Designing a nanobody against a Variovorax 2Fe-2S ferredoxin

The target, a 2Fe-2S ferredoxin from an unclassified Variovorax: MPIVHVTLPSGKPTELEVEAGSTFMRAAVDAATDGIIGECGGAAMCGTCHVLVHADWLSRLPGMSQNEDELLDCTAAARQPNSRLGCQLRITADLDGLQLTLPDRQR

The starting nanobody: QVQLVESGGGLVQAGGSLRLSCAASGFTVRDNNMYWYRQAPGKEREWVAAILIYGGRTEYADSVKGRFTISRDNAKNTVYLQMNSLKPEDTAVYYCYVMLRREYWGQGTQVTVSA

In silico complex, binder last:
């Protein structure tokens, strides 16, 4: 099972096991991970699964859709160059060890 | 090869201050979240502070908030923990920590705060 290394809004590092092929947001919601809301259930309509991707991992992620790009401009925490929506991050085996930091708020 | 080397620990009276350093090699502290942990005798290692790559945001455990400050010097590839208003309960071995593709820990530096 791929493992995602998540720094919580509190600053604490934690690990999240994600079934391969599942999204980060789905796994985080199912695990009740602090700092992920996922209001729209992964429909990429609400921006409450904002994550910050560590630099070494950016080039390994699939490209951002126009819808994701537009939603990232509306997230509660200000968009950064490495911002993504967790519902758009499908975790495959080659993303085992992915490093994410959660912003301090989603609302 | 990744290395973390802590220094700056010692014996200090309650109310005193110490500054810990963590010299990093094999990776760039600017590009990674960096953490301090501590382990008191007979207790589990506990998270103390983090400095995050995004905006340089810093976060602290409630027990040290307002007294400890984490910072970094990217030119020296070094992370610091400034510890003020030290209490006997701050007595512990302090560890620098980073997660790259695996976790790395420093050897630890002992901080002892006498009453």
């Amino acid at each position: 099972m791929p493992i995602v290394h998540v720094t919580l809004p509190s600053g604490k590092p934690t690990e999240l096991e994600v079934e391969a092929g599942s999204t980060f947001m789905r796994a985080a919601v199912d695990a009740a991970t602090d700092g992920i809301i996922g209001e729209c259930g992964g429909a990429a309509m609400c921006g409450t699964c904002h994550v910050l991707v560590h630099a070494d991992w950016l080039s390994r992620l699939p490209g951002m859709s126009q819808n994701e790009d537009e939603l990232l401009d509306c997230t509660a925490a200000a968009r950064q160059p490495n911002s993504r929506l967790g519902c758009q991050l499908r975790i495959t085996a080659d993303l085992d060890g992915l490093q994410l930091t959660l912003p301090d708020r989603q609302r | 090869q990744v290395q973390l080397v802590e220094s700056g620990g010692g014996l200090v009276q309650a109310g005193g201050s110490l500054r810990l350093s963590c010299a990093a090699s094999g990776f760039t502290v600017r590009d990674n979240n960096m953490y301090w942990y501590r382990q008191a005798p007979g207790k589990e290692r506990e998270w103390v502070a983090a400095i995050l790559i995004y905006g340089g945001r810093t976060e602290y455990a409630d027990s040290v908030k307002g007294r400890f400050t984490i910072s970094r010097d990217n030119a020296k590839n070094t992370v610091y923990l400034q510890m003020n208003s030290l209490k006997p309960e701050d007595t512990a071995v302090y560890y620098c920590y980073v997660m790259l593709r695996r976790e790395y820990w420093g050897q630890g530096t002992q901080v002892t705060v006498s009453a």

The site spans target strands bearing His5, Thr7, Pro13 and Gln99, with neighbouring loops and a helix bearing Trp57. The binder meets it with its framework and all three CDR loops. Numbering is sequential along each chain, not by an antibody scheme.

Every structure here, and every gain, loss or unchanged outcome, is computed rather than measured. Each step makes substitutions in the working design, the best binder so far.

1. Problem: What does Glu59Ser do in CDR2? Solution: By the model, binding becomes far less likely. Glu59 rests against target Ser10 and Gly11, and the variant has no reliable placement, perhaps because that packing is lost. Glu59 stays.

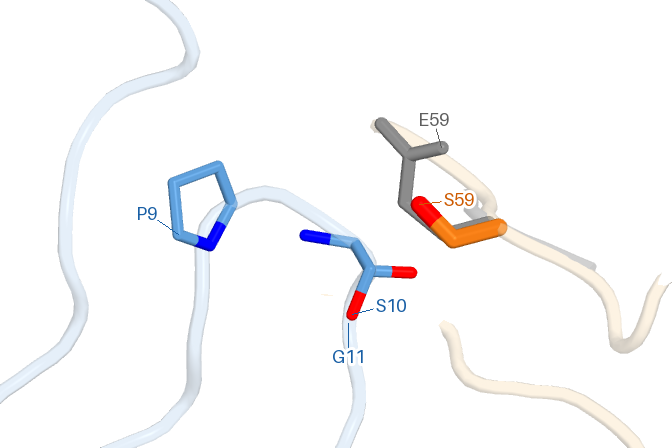
Glu59Ser near target Ser10 and Gly11, with the old side chain gray, the new one orange and target residues blue. Each close-up shows one of several predicted models, with close polar atoms joined by dashes; the text counts only contacts that most of the models share.

2. Problem: How does Tyr54Arg fare in CDR2? Solution: It is much less likely to bind, by the model. Tyr54 lies against target Leu52 and Asn82, hydrogen-bonding to the latter. A flexible, charged chain may replace that ring poorly, and no dependable complex emerges. Tyr54 remains.

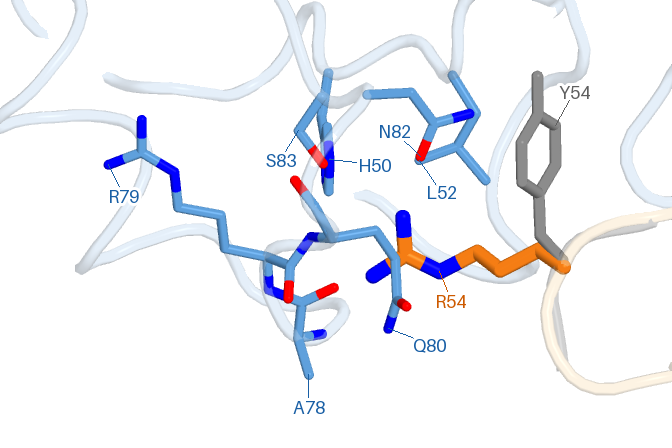
Tyr54Arg laid onto the earlier pose, near target Leu52 and Asn82.

3. Problem: What follows from Glu59Ser/Met99Val/Arg102Lys, across CDR2 and CDR3? Solution: The model finds binding more likely. Ser59 trades packing for a hydrogen bond to the target Ser10 backbone. Val99 preserves methionine's packing on target His5 and Gln99 and its backbone bond to Gln99, while binder position 102 makes no lasting contact either way. Binder Leu52 and Tyr97 now meet target Thr7 and Pro13 respectively, and binder Glu103 approaches target Glu15. Given step 1, the effect of Ser59 seems to depend on context. No single substitution can be credited, and all three carry forward.

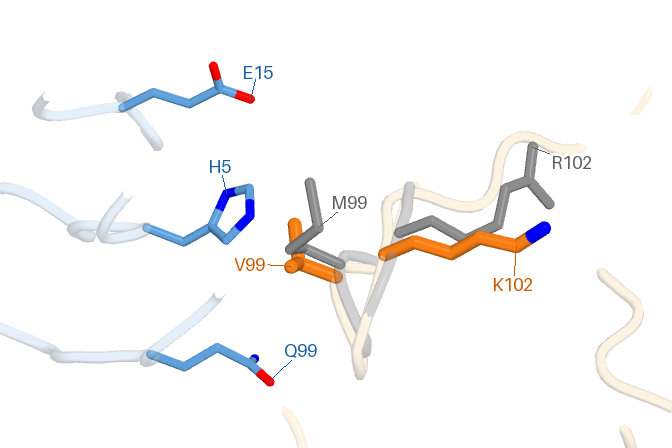
Met99Val/Arg102Lys with target His5, Glu15 and Gln99.

4. Problem: What about Tyr35Leu in CDR1? Solution: The predicted likelihood of binding falls sharply. Tyr35 hydrogen-bonds to target Thr7 and leans on target Pro13. Leucine's side chain cannot make that bond, and the variant's placement is uncertain. Tyr35 is kept.

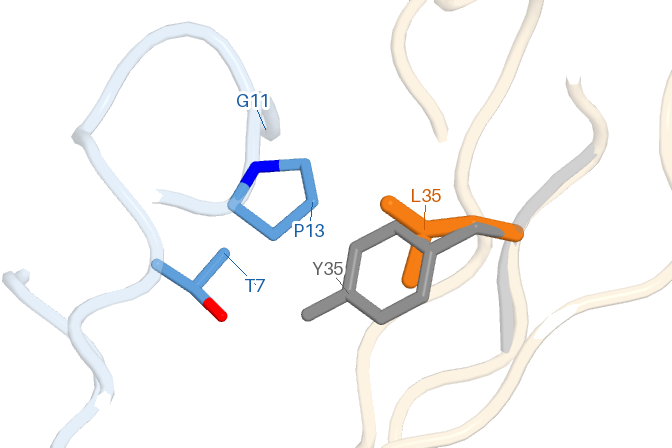
Tyr35Leu laid onto the earlier pose, near target Thr7 and Pro13.

5. Problem: What does Leu100Phe do in CDR3? Solution: This variant is more likely to bind, by the model. Leucine grazes target Gln99, and phenylalanine only brushes that residue and target Asp56. The gain may be indirect, since the backbone of binder Arg101 now bonds to target Gln99. Phe100 joins the working design.

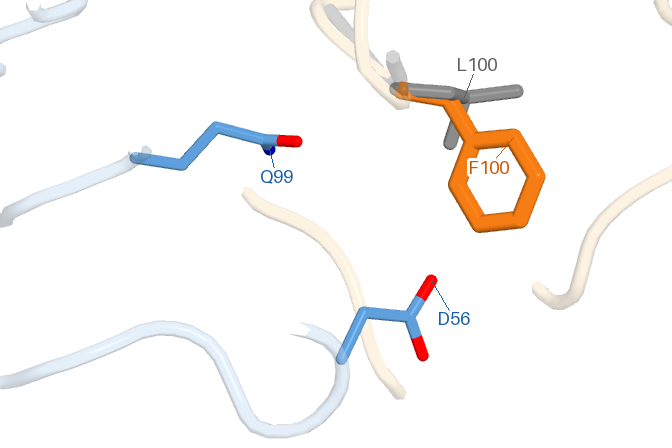
Leu100Phe beside target Asp56 and Gln99.

6. Problem: With Phe100 present, how does Tyr35Leu fare? Solution: Binding is again predicted to be far less likely. Tyrosine's contacts with target Thr7 and Pro13 give way to an unsettled complex, so Tyr35 stays.

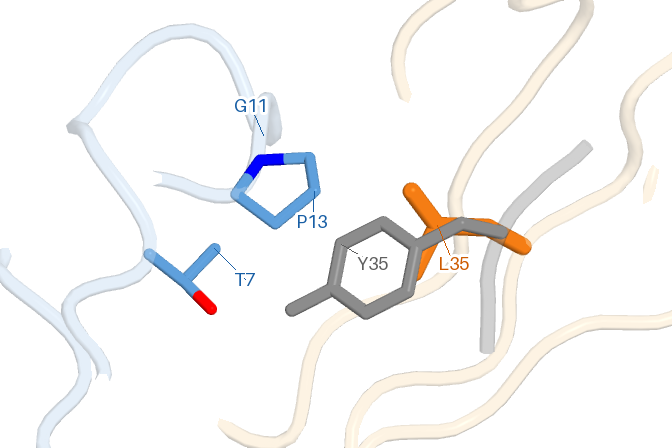
Tyr35Leu with target Thr7, Gly11 and Pro13.

7. Problem: What comes of Glu103Ser in CDR3? Solution: The modelled chance of binding is about the same. Serine removes a negative charge near target Glu15 but only skims target His5 and Glu15. Relieving that repulsion appears insufficient, and Glu103 remains.

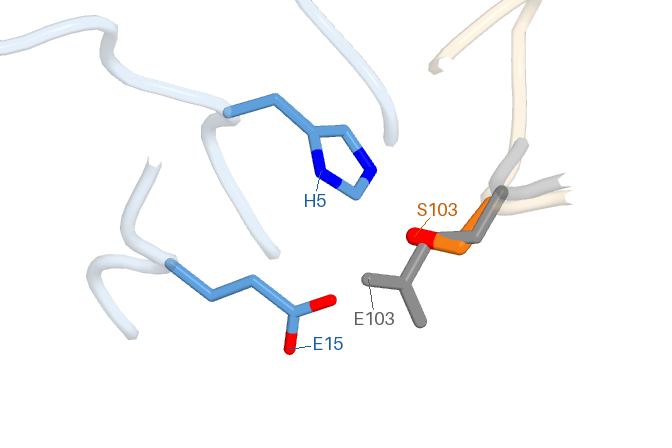
Glu103Ser near target His5 and Glu15.

8. Problem: What does Tyr35Ser do? Solution: The design is about as likely to bind, by the model. Serine loses the bond to target Thr7 and only grazes target Gly11 and Pro13. The contacts do not explain why it is tolerated when leucine is not. Tyr35 is retained.

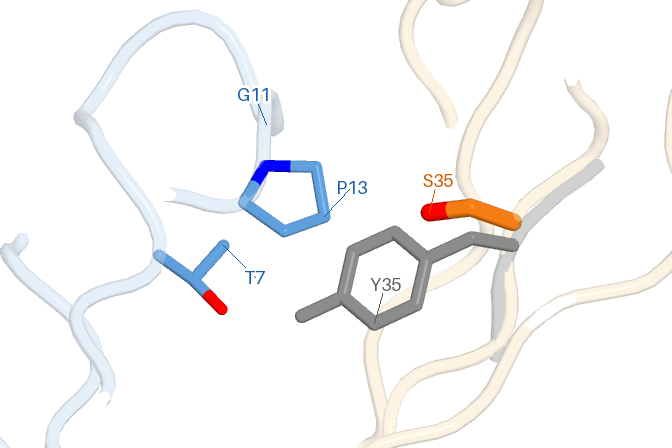
Tyr35Ser with target Thr7, Gly11 and Pro13.

9. Problem: How does Ile53Thr fare in CDR2? Solution: Binding becomes more likely in the model. Neither residue holds a contact with the target, but neighbouring binder Tyr54 gains a hydrogen bond to target Asp104, suggesting an effect on how the loop sits. Thr53 carries forward.

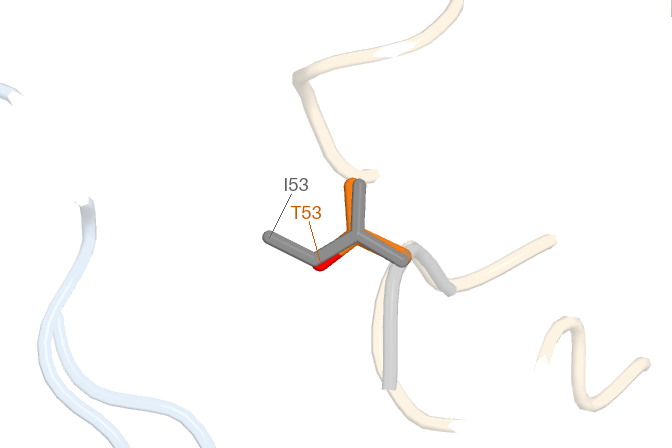
Ile53Thr, with no target residue close enough to draw.

10. Problem: What follows from Phe100Arg/Glu103Arg in CDR3? Solution: The predicted likelihood of binding rises. Arg100 replaces a glancing contact with a salt bridge to target Asp56, and Arg103 turns repulsion from target Glu15 into another. Binder Arg101 also gains hydrogen bonds to target His5 and the target Asp96 backbone. Charge pairing plausibly helps, though neither substitution is tested alone. Both enter the working design.

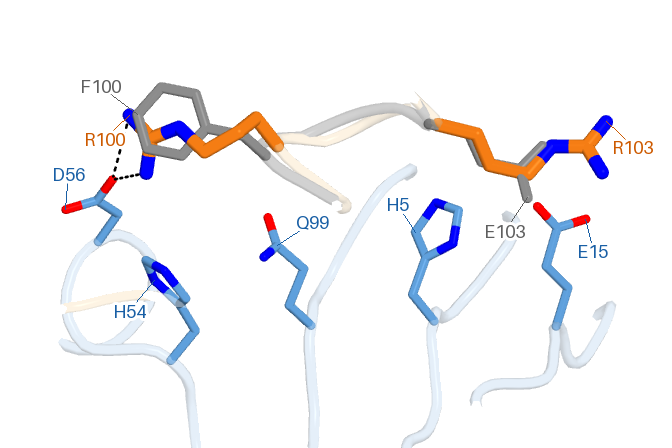
Phe100Arg/Glu103Arg with target Asp56 and Glu15.

11. Problem: What about Tyr54Trp/Arg57Asn/Arg103His, across CDR2 and CDR3? Solution: The model makes binding far less likely. Beforehand, Tyr54 rests on target Leu52 and Pro103, Arg57 bonds to the target Pro9 backbone and lies against target Asp104, and Arg103 pairs with target Glu15. The variant enlarges the ring, gives up positive charge and has no reliable placement. These effects cannot be separated, and none of the substitutions is kept.

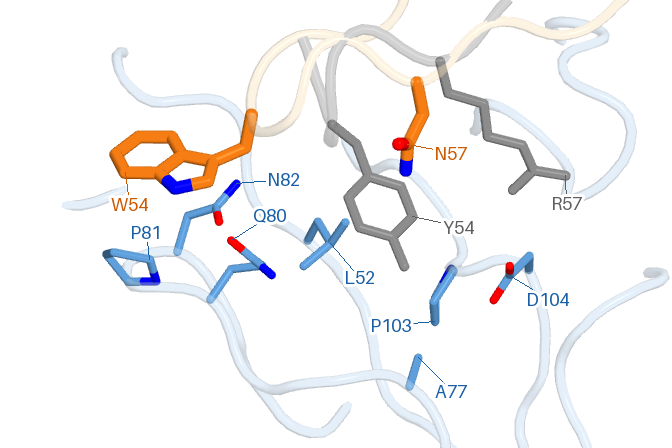
Tyr54Trp/Arg57Asn near target Leu52, Pro103 and Asp104.

12. Problem: What does Leu52Trp do in CDR2? Solution: The computed chance of binding drops steeply. Binder Leu52 sits against target Thr7, where a bulky indole may not fit, and no trustworthy complex results. Leucine stays.

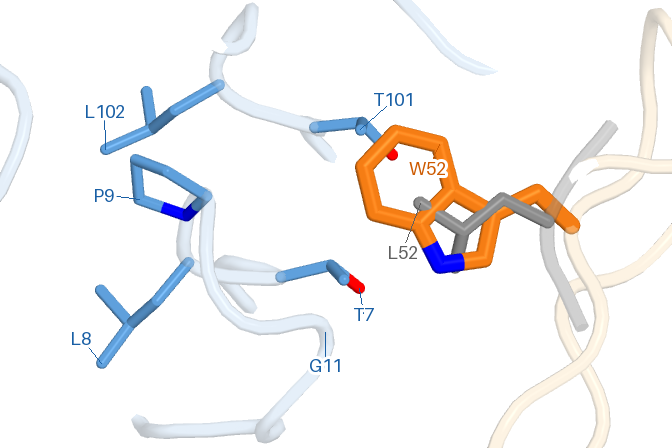
Leu52Trp near target Thr7, Pro9 and Thr101.

13. Problem: How does Tyr35Trp fare? Solution: The predicted likelihood of binding hardly moves. Tryptophan covers target Thr7 and Pro13 and bonds to the target Gly11 backbone instead of Thr7, while binder Trp47 loses its contact with that proline. The trade looks even, and Tyr35 remains.

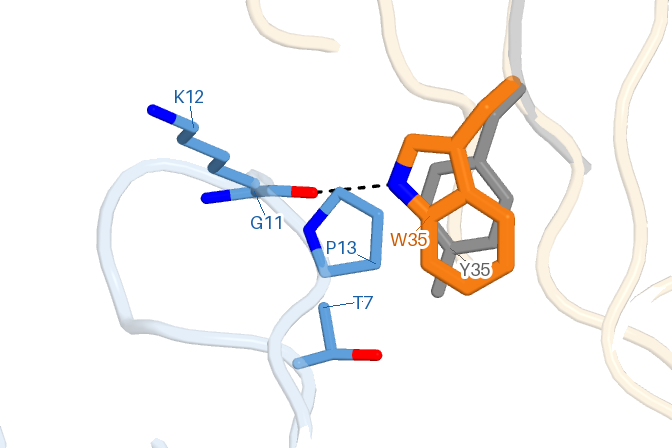
Tyr35Trp with target Thr7, Gly11 and Pro13.

14. Problem: What comes of Val99Leu in CDR3? Solution: It is far less likely to bind, by the model. Leucine keeps valine's contacts with target His5 and Gln99. Elsewhere, binder Asp31 and Arg101 lose their backbone bonds to target His54 and His5 respectively, and binder Tyr97 leaves target Pro13. The longer side chain may shift the whole binder. Val99 is kept.

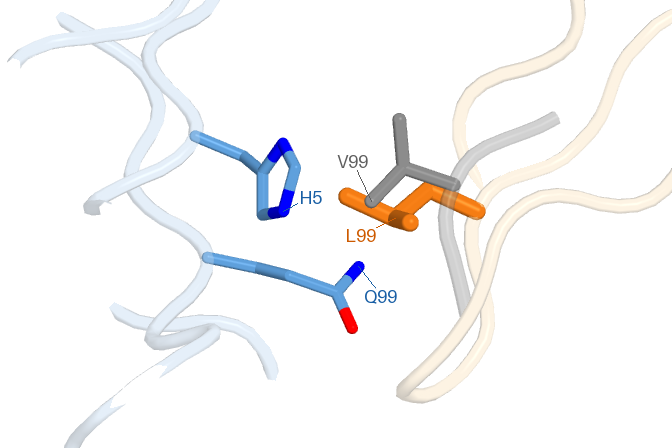
Val99Leu beside target His5 and Gln99.

15. Problem: What does Arg101Lys do in CDR3? Solution: Binding stays about as likely in the model. Lysine preserves the backbone bonds to target His5 and Gln99 and the packing on target Trp57. It loses the bond to target Asp96 but also the like-charge approach to target Arg60, changes that may cancel. Arg101 stays.

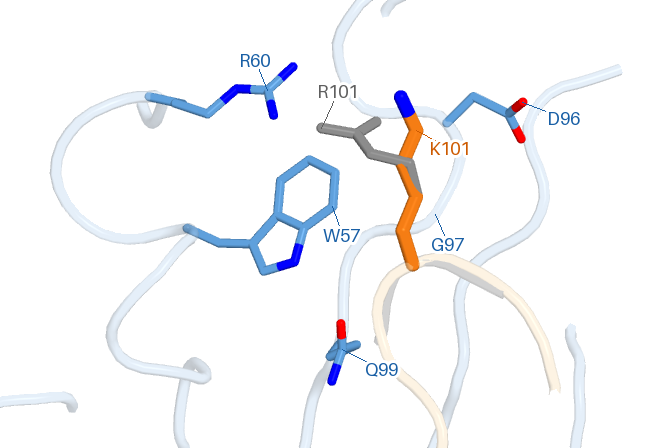
Arg101Lys near target Trp57, Arg60 and Asp96.

16. Problem: What about Tyr35Glu? Solution: The model finds binding much less likely. Tyrosine's place against target Thr7 and Pro13 may be a costly spot to bury a charge, and the variant cannot be placed with confidence. Tyr35 remains.

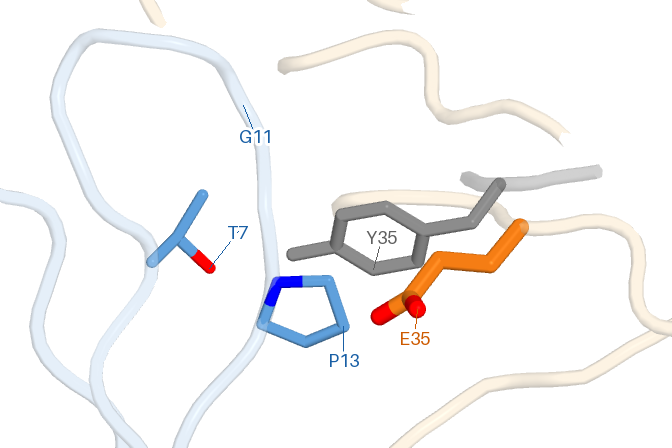
Tyr35Glu with target Thr7, Gly11 and Pro13.

17. Problem: What follows from Asp31Asn/Arg57Gln/Arg103Lys, one in each CDR? Solution: The design is less likely to bind, by the model. Binder position 31 goes from a backbone bond with target His54 to a faint touch. Gln57 lacks arginine's contacts with target Pro9 and Asp104, and binder Leu52 leaves target Thr7. Lys103 keeps the salt bridge to target Glu15, so the cost may lie with the other substitutions, though none is isolated. None carries forward.

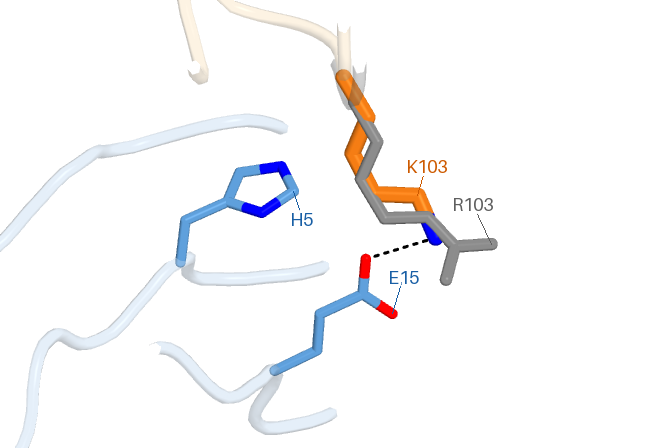
Arg103Lys near target His5 and Glu15.

The best design is that of step 10, carrying Ile53Thr/Glu59Ser/Met99Val/Leu100Arg/Arg102Lys/Glu103Arg. By the model, it is far more likely to bind than the starting nanobody, and its interface is confidently predicted.

Its sequence: QVQLVESGGGLVQAGGSLRLSCAASGFTVRDNNMYWYRQAPGKEREWVAAILTYGGRTSYADSVKGRFTISRDNAKNTVYLQMNSLKPEDTAVYYCYVVRRKRYWGQGTQVTVSA

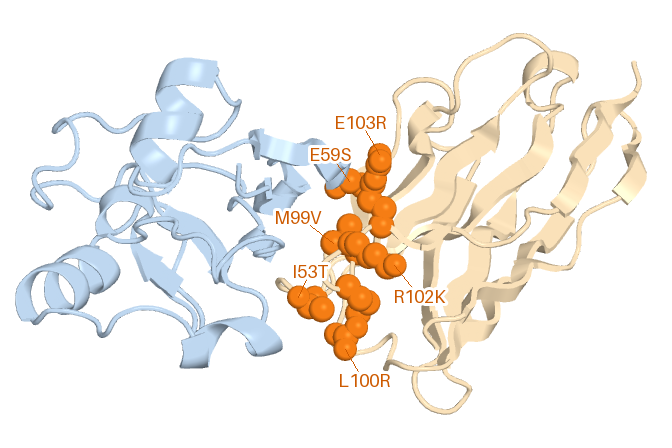
The final complex, with the target pale blue, the binder pale orange and side chains that differ from the start as orange spheres.

What does this target want from a binder? The predictions favor aromatic binder residues at 35, 37, 47 and 97 around target Pro13, with binder Asn33 and Leu52 at target Thr7. Binder position 35 accepts tyrosine, tryptophan or serine, all uncharged and able to donate a hydrogen bond. In CDR3, the predictions favor compact Val99, arginine or lysine at 101 against target Trp57, and positive charges at 100 and 103 facing target Asp56 and Glu15. In CDR2, they favor Thr53, Tyr54 and probably Arg57, with Ser59 supported only alongside its companion substitutions. They disfavor leucine or glutamate at binder position 35, tryptophan at 52, arginine at 54 and leucine at 99.